Student: The target is an ABM domain-containing protein from Actinomycetota: MAPARGLANAAWPWCNDLSACPPWARPKEGLRPMSQTVQVVFPCKEGQGAGLVAGLKSALVETRAFEGCESVEVYTDADAPDRVVLWEKFAKRANHEAYMAWRIETGLPEMLAPILTGDLQITYLTNHPDI

The starting binder is an antibody Fv: VH: EVQLVESGGGVVQPGGSLRLSCAVSGFTDDVYTMHWVRQAPGKGLDWVSLIYSSGDIAYYADSVKGRFTISRDSSKNSLYLQMNSLRTEDTALYYCAKVILNKSVKNPNRRVIWGQGTMVTVSS VL: DIQMTQSPSSLSASVGDRVTITCRASQSIGTALNWYQQKPGKAPKLLIYVASNLASGVPSRFSGSGSGTDFTLTISSLQPEDFATYYCQQLGMFPSTFGPGTKVDIK

Co-folded model of the target and the binder:
């Protein structure tokens, strides 16, 4: 969008490159809420991980459309391919909690019970942007 | 034991407003949703709205969208329905309901607890 | 919005009869369907959730089946306390919608 005007040669008031801006000319940290990162682990029964990954292709369409969902990435543990890991970002923790309540209410536990060895492992992660 | 008690119903003219309350007692909350469901006299059930336990996320039936607002006060363990621009077709017994959900895939379960309802009559 | 229909709208039956009630969704809802029982002057009571799962405390004579658009509630041997109105509810899409109800009367 409107680029910082020539600030590489003038420190004030606009910059072409944010890293070159004076501190007071940069967007203030904390004005933009950080997304909630959520790690979700599916501990699949032996041989069930690939089938779950395949099923996620259609299931994640609804997930990505759910209020507050920003992204979902799918992984398998390289050393344990039946351990399926989703790396998710939602606008707020409340959005993911609502999403999970919706999935539970509409039958996710009943669908997962025959293919998992244990409960879904959900971790809500705290951001550390200053590191 | 969880109990739900609705209040705030009454008689109001078309275009008027009412605020319904649902007092929730006797429970520590895990995963749940709260709903308003209404039933016109002699008619079937009509879903109105839900709100998730966070209080930030809510959904509405098309017939009430823009006129009704569901909300929670977690400090008072209460659910509310603000009803504006009321119409005669909004006349109904309004129930609140709590859906208690189990996260566990090994022991899935569902409980739904209803209040007794509060009557709203919209008439000239 | 998803429209729900139920059939029949009413029926009369005797104690001991097998009763079947159907519910149809205008679009596929997977298995996201609940069944409720309601007696006059009372709040509804959950019978079946997610198409086929019996709610706690509900007698085993109640069962549910179906997926997609067609769902069935069955009462294997009707008891005197089962005379009520039965509603299905879809939860697969917002807004949630109820069927119009099926009244089961004593013959």
């Amino acid at each position: 969008m409107a680029p910082a005007r020539g600030l590489a040669n003038a420190a004030w008031p606009w910059c072409n490159d944010l890293s070159a801006c004076p501190p007071w000319a940069r967007p203030k940290e904390g004005l933009r809420p950080m997304s909630q990162t959520v790690q979700v682990v599916f501990p699949c029964k032996e041989g069930q991980g690939a089938g779950l990954v395949a099923g996620l292709k259609s299931a994640l369409v609804e997930t990505r459309a759910f209020e507050g969902c920003e992204s979902v990435e799918v992984y398998t543990d390289a050393d344990a391919p039946d351990r399926v890991v989703l790396w998710e970002k939602f606008a707020k923790r409340a959005n993911h909690e609502a999403y999970m309540a919706w999935r539970i209410e509409t039958g996710l536990p009943e669908m997962l019970a025959p293919i998992l060895t244990g409960d879904l492992q959900i971790t809500y992660l705290t951001n550390h942007p200053d590191i | 034991e969880v109990q739900l008690v609705e209040s705030g119903g009454g008689v109001v003219q078309p275009g008027g407003s009412l605020r319904l309350s649902c007092a929730v007692s006797g429970f520590t909350d895990d995963v749940y949703t709260m709903h308003w469901v209404r039933q016109a006299p002699g008619k079937g059930l009509d879903w109105v709205s839900l709100i998730y336990s966070s209080g930030d996320i809510a959904y509405y039936a098309d017939s009430v969208k823009g006129r009704f607002t569901i909300s929670r006060d977690s400090s008072k363990n209460s659910l509310y329905l603000q009803m504006n621009s009321l119409r005669t077709e909004d006349t109904a017994l309004y129930y609140c309901a709590k859906v208690i959900l189990n996260k566990s895939v090994k022991n899935p379960n569902r409980r739904v607890i209803w209040g007794q309802g509060t009557m709203v009559t919209v008439s000239s | 919005d998803i429209q729900m229909t139920q059939s029949p709208s009413s029926l009369s039956a005797s104690v001991g009869d097998r009763v079947t009630i159907t519910c149809r969704a205008s679009q596929s809802i997977g298995t996201a369907l609940n069944w409720y029982q309601q007696k006059p002057g009372k709040a509804p009571k959950l019978l079946i959730y997610v198409a086929s799962n019996l709610a706690s405390g509900v007698p085993s004579r109640f069962s549910g089946s179906g997926s997609g658009t067609d769902f069935t509630l069955t009462i294997s041997s009707l008891q005197p306390e089962d005379f009520a109105t039965y509603y299905c509810q879809q939860l697969g899409m917002f807004p949630s919608t109820f069927g119009p109800g099926t009244k089961v009367d004593i013959k």

How does it sit?

Tutor: With each chain numbered sequentially, heavy-chain Tyr52 and Ile57 in CDR-H2 lie against the target helix carrying Ala98 and Ala101, while heavy-chain Tyr59 hydrogen-bonds to target Glu67. CDR-H3 reaches across target Ile104 and Glu105 to the loop at Asp119. The light chain meets target Trp102, Thr106 and Gly107. All structures and outcomes here are computed, not measured.

Student: What does heavy-chain S54V/L101F/V105T do?

Tutor: It ranks worse than the parent, the best design so far. Val54 adds target Glu97, and Phe101 keeps the leucine's partners. In CDR-H3, the more polar Thr105 gains a hydrogen bond to target Asp119 but leaves target Leu116, and heavy-chain Ser104 loses its own Asp119 bond. That may be a poor trade.

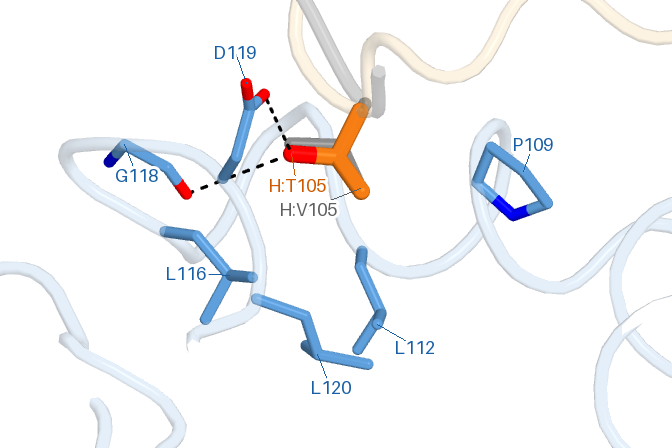
Heavy-chain V105T is shown near target Pro109, Leu116 and Asp119, with the old side chain gray, the new one orange and target residues blue. Throughout, dashed lines are the polar contacts of just the one model drawn; the discussion ignores those that don't recur across predictions.

Student: And heavy-chain Y52H/L101E with light-chain Y49W?

Tutor: This ranks far worse, with no reliable pose. In the parent, heavy-chain Tyr52 covers two target alanines, heavy-chain Leu101 touches target Ala101, Ile104 and Glu105, and light-chain framework Tyr49 grazes target Glu110. Putting an acid on that largely nonpolar patch, beside a glutamate, could be costly.

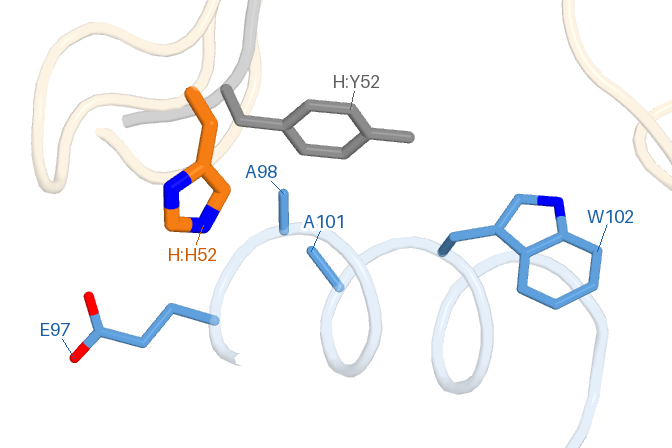
Heavy-chain Y52H is shown with target Ala98 and Ala101.

Student: What about heavy-chain S54V with light-chain F94Y?

Tutor: The modelled interface deteriorates sharply, and the pose shifts. Heavy-chain position 54 leaves target Ala94, light-chain position 94 moves from target Trp102 to Pro114, and CDR-H2 loses its hold on target Glu67. The contacts don't explain why such small edits move the binder.

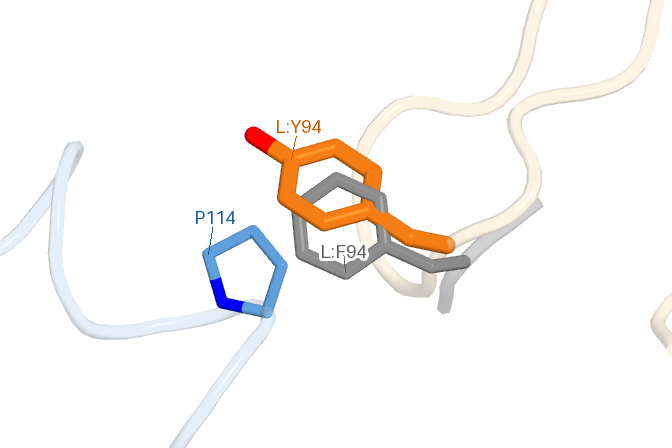
Light-chain F94Y appears near target Pro114, with the old binder laid onto the new pose.

Student: How does heavy-chain Y59H/K103I fare?

Tutor: It ranks about the same, so the parent stays. In CDR-H3, Ile103 rests against target Ile104, which the lysine only brushes, but His59 lacks the tyrosine's hydrogen bond to target Glu67. The gain and loss may cancel.

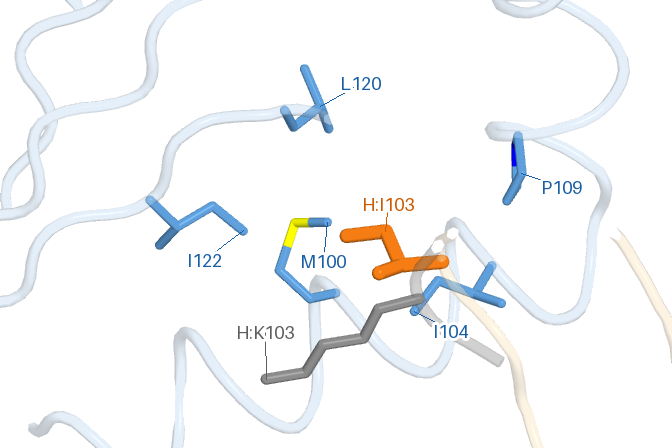
Heavy-chain K103I is shown with target Ile104 and Pro109.

Student: And heavy-chain P108K with light-chain V50N?

Tutor: Predicted binding is essentially unchanged, and neither edit is kept. Lys108 touches target Glu110 as the proline does, without forming a salt bridge. In CDR-L2, Asn50 only skims target Thr106 and Gly107, where valine sits closely.

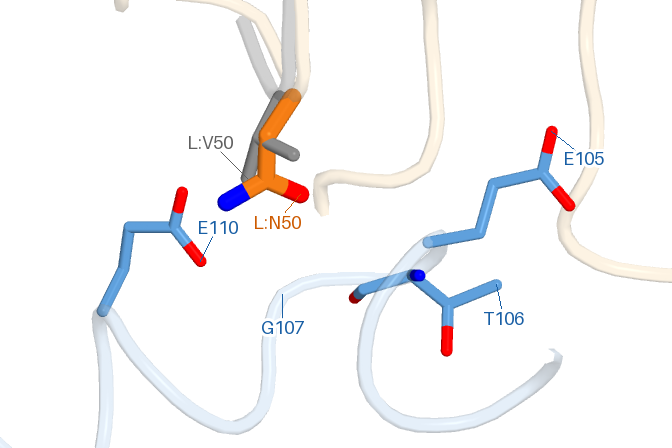
Light-chain V50N is shown with target Thr106 and Gly107.

Student: What happens with light-chain A32L/N53S/F94L?

Tutor: It is predicted to impair binding severely, and no dependable pose emerges. The parent's Ala32 in CDR-L1 sits against target Thr106, its Phe94 meets target Trp102, and its Asn53 hardly reaches target Glu110. Leucine may crowd the first site and fit the second poorly.

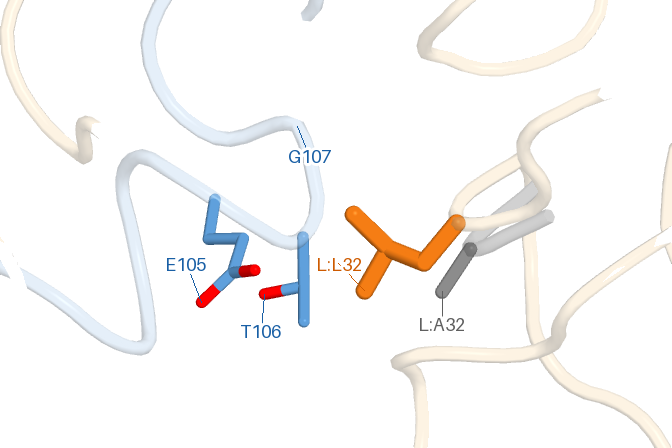
Light-chain A32L appears near target Thr106, with the variant laid onto the parent's pose.

Student: What about heavy-chain K103D/K106R with light-chain L91R?

Tutor: The ranking holds about level, and the parent stays. In CDR-L3, Arg91 replaces a marginal leucine contact with a salt bridge to target Glu105, and heavy-chain Asp103 meets target Ile104. However, heavy-chain Arg106 gives up the lysine's contacts with target Thr117 and Gly118, perhaps offsetting those gains.

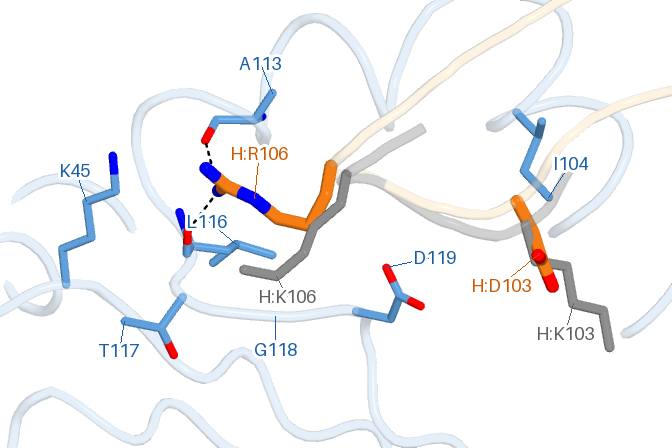
Heavy-chain K103D/K106R is shown with target Ile104, Thr117, Gly118 and Asp119.

Student: And heavy-chain N102H with light-chain A32L/Y49V?

Tutor: This variant ranks far worse and cannot be placed confidently. The parent's heavy-chain Asn102 and light-chain Tyr49 make only glancing contacts. Both variants with light-chain A32L lack a reliable pose, suggesting little room beside target Thr106, though neither isolates that edit.

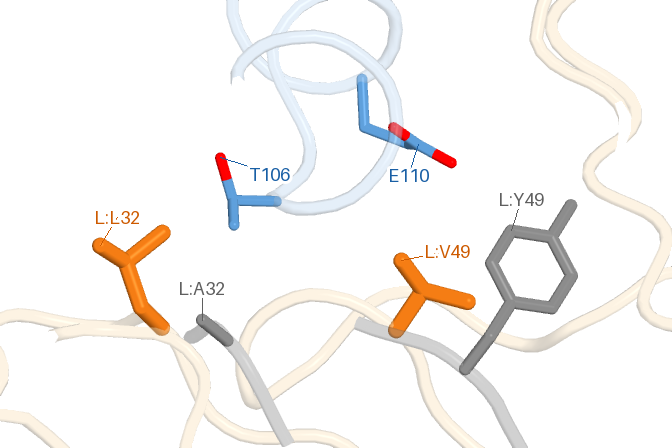
Light-chain A32L/Y49V is shown with target Thr106 and Glu110.

Student: How about heavy-chain K103Y with light-chain A32G/F94Y?

Tutor: The modelled interface deteriorates. Heavy-chain Tyr103 gains packing against target Ile104 and Asp119, and light-chain Tyr94 keeps target Trp102 while bonding to Glu105. But light-chain Gly32 nearly loses target Thr106, and heavy-chain contacts with target Glu67 and Gly118 are reduced. Alanine's methyl group may be the size that suits position 32.

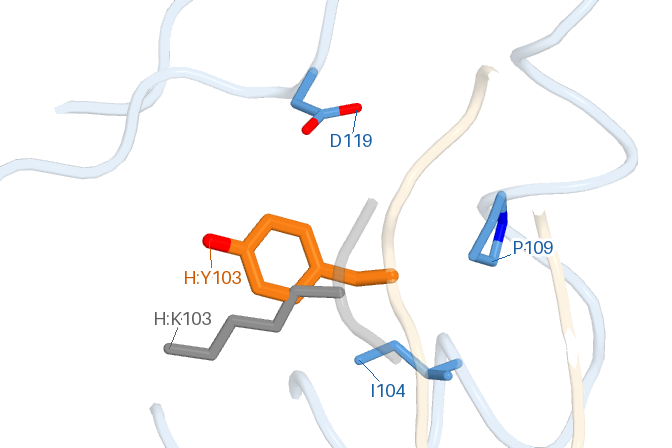
Heavy-chain K103Y is shown with target Ile104, Pro109 and Asp119.

Student: What does heavy-chain N102S/K103P with light-chain L91R do?

Tutor: It is predicted to improve binding and becomes the parent. Light-chain Arg91 again pairs its positive charge with target Glu105. Heavy-chain Pro103 settles against target Ile104 and may stiffen CDR-H3, while Ser102 stays as peripheral as the asparagine. The same salt bridge appears in the earlier level-ranking variant, so the credit belongs to the combination.

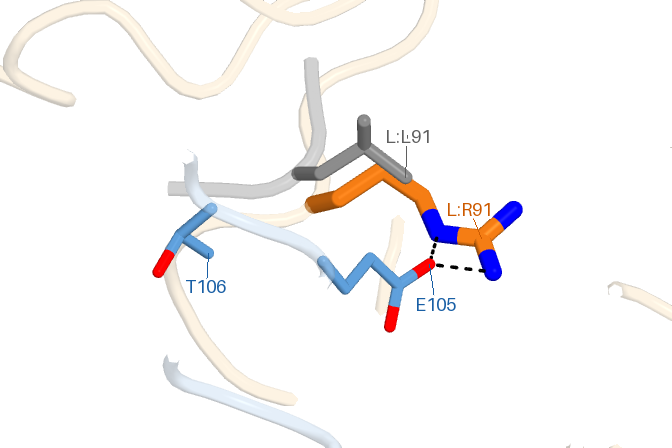
Light-chain L91R is shown with target Glu105 and Thr106.

Student: And heavy-chain Y52V/S102W/R110I?

Tutor: It ranks far worse than the new parent. Val52 reaches target Ala98 but not Ala101, and heavy-chain Trp102 gains no packing for its bulk. Ile110 cannot make the arginine's hydrogen bonds to the backbone of target Ile104 and Glu105. Both losses plausibly loosen the hold on the helix.

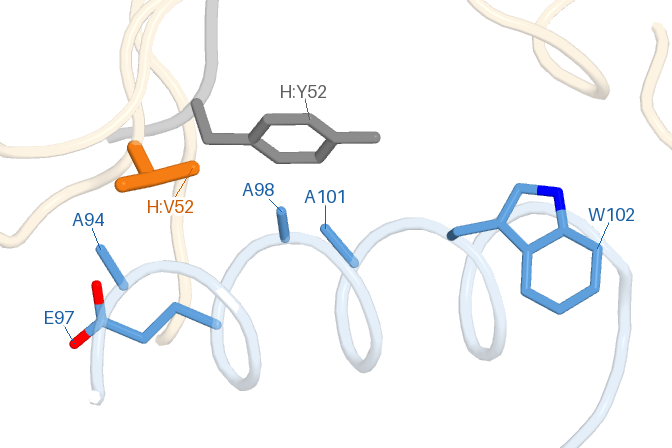
Heavy-chain Y52V is shown with target Ala98 and Ala101.

Student: What about heavy-chain Y59S/P108L with light-chain V50K?

Tutor: Predicted binding is greatly impaired, leaving no trustworthy pose. Serine is probably too short to bond to target Glu67, leucine replaces the rigid proline beside target Glu110, and lysine may crowd target Thr106 and Gly107. Other edits at these positions are tolerated, so the particular replacements may matter.

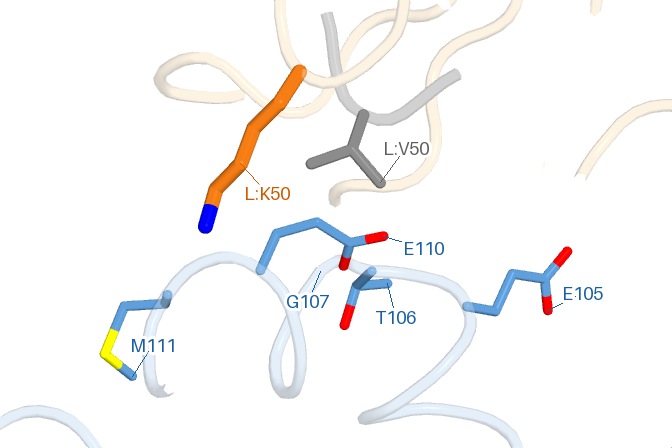
Light-chain V50K appears near target Thr106 and Gly107, with the variant laid onto the parent's pose.

Student: How does heavy-chain Y52I/S54F fare?

Tutor: It ranks worse. Ile52 loses target Ala101, and Phe54 touches target Glu97 instead of Ala94. Heavy-chain Tyr59 and Arg110 also lose their hydrogen bonds to target Glu67 and the Glu105 backbone, respectively. A branched side chain seems unable to span the helix as tyrosine's ring does.

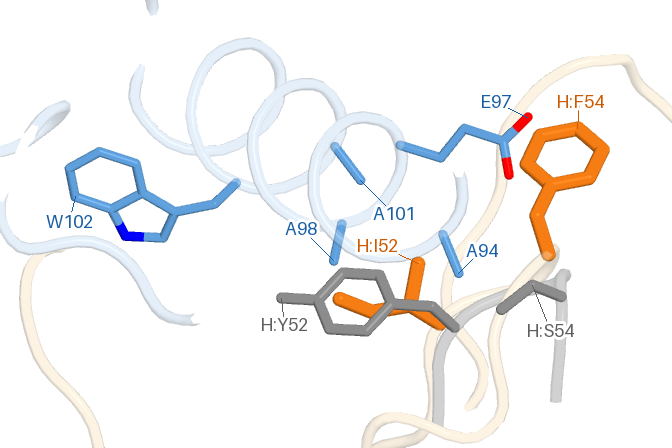
Heavy-chain Y52I/S54F is shown with target Ala94, Glu97, Ala98 and Ala101.

Student: And heavy-chain T33I/Y52L/I57T?

Tutor: The modelled interface deteriorates greatly. Ile33 in CDR-H1 gains target Glu105, but Leu52 misses target Ala101, and the smaller Thr57 gives up packing against target Ala94 and Ala98. The same two hydrogen bonds disappear. These exposed alanines appear to need broad nonpolar cover.

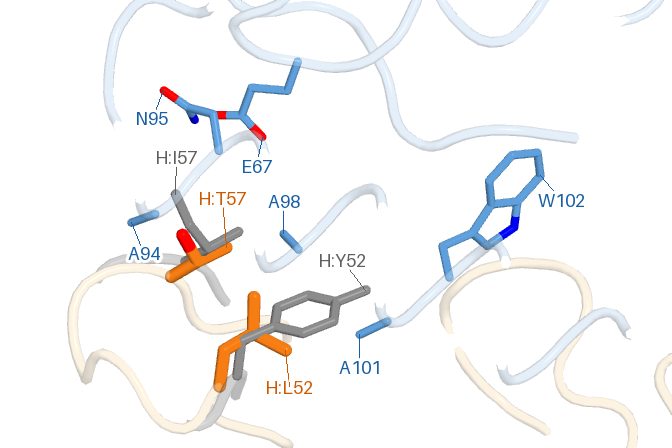
Heavy-chain Y52L/I57T is shown with target Ala94, Ala98 and Ala101.

Student: What happens with light-chain F94Y/P95S?

Tutor: It ranks better, and both edits are kept. Where Phe94 touches target Phe66 and Trp102, Tyr94 lies against target Phe66 and Glu67 and hydrogen-bonds to the backbone of Ala65 and Glu67, as its added hydroxyl allows. Light-chain Met93 gains target Glu62. Ser95 has no stable target contact, but removing proline may let CDR-L3 reposition the tyrosine. That could explain why F94Y fares poorly in variants retaining Pro95, although those also differ elsewhere.

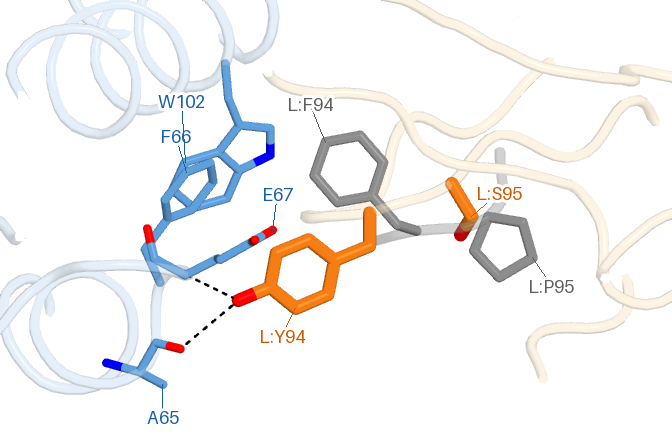
Light-chain F94Y/P95S is shown with target Ala65, Phe66, Glu67 and Trp102.

Student: Which design is best overall?

Tutor: The one combining heavy-chain N102S/K103P with light-chain L91R/F94Y/P95S. It ranks far better than the start and has a confidently predicted interface: VH: EVQLVESGGGVVQPGGSLRLSCAVSGFTDDVYTMHWVRQAPGKGLDWVSLIYSSGDIAYYADSVKGRFTISRDSSKNSLYLQMNSLRTEDTALYYCAKVILSPSVKNPNRRVIWGQGTMVTVSS VL: DIQMTQSPSSLSASVGDRVTITCRASQSIGTALNWYQQKPGKAPKLLIYVASNLASGVPSRFSGSGSGTDFTLTISSLQPEDFATYYCQQRGMYSSTFGPGTKVDIK

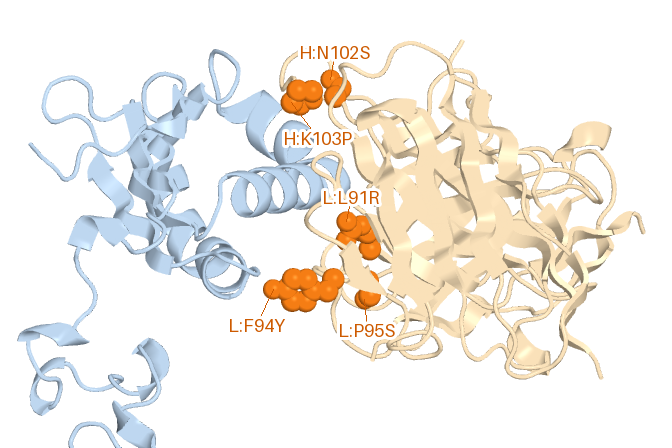
The whole final complex shows the target in pale blue, the binder in pale orange and side chains differing from the start as orange spheres.

Student: So what does this target want from a binder?

Tutor: The predictions favor nonpolar cover along the target helix from Ala94 to Ile104, supplied by heavy-chain Tyr52, Ile57 and Leu101, with heavy-chain Val105 beside target Pro109. Around that they favor polar anchors: heavy-chain Arg110 on the helix backbone, light-chain Arg91 against target Glu105, and heavy-chain Tyr59 and light-chain Tyr94 at the target's Glu67 loop. Compact light-chain Ala32 and Val50 suit target Thr106, while heavy-chain Pro103 and light-chain Ser95 may help shape the loops.

They disfavor replacing heavy-chain Tyr52, an acid at heavy-chain 101, losing heavy-chain Arg110, and leucine at light-chain 32 or lysine at light-chain 50. Every variant combines edits, so each of these preferences remains an inference.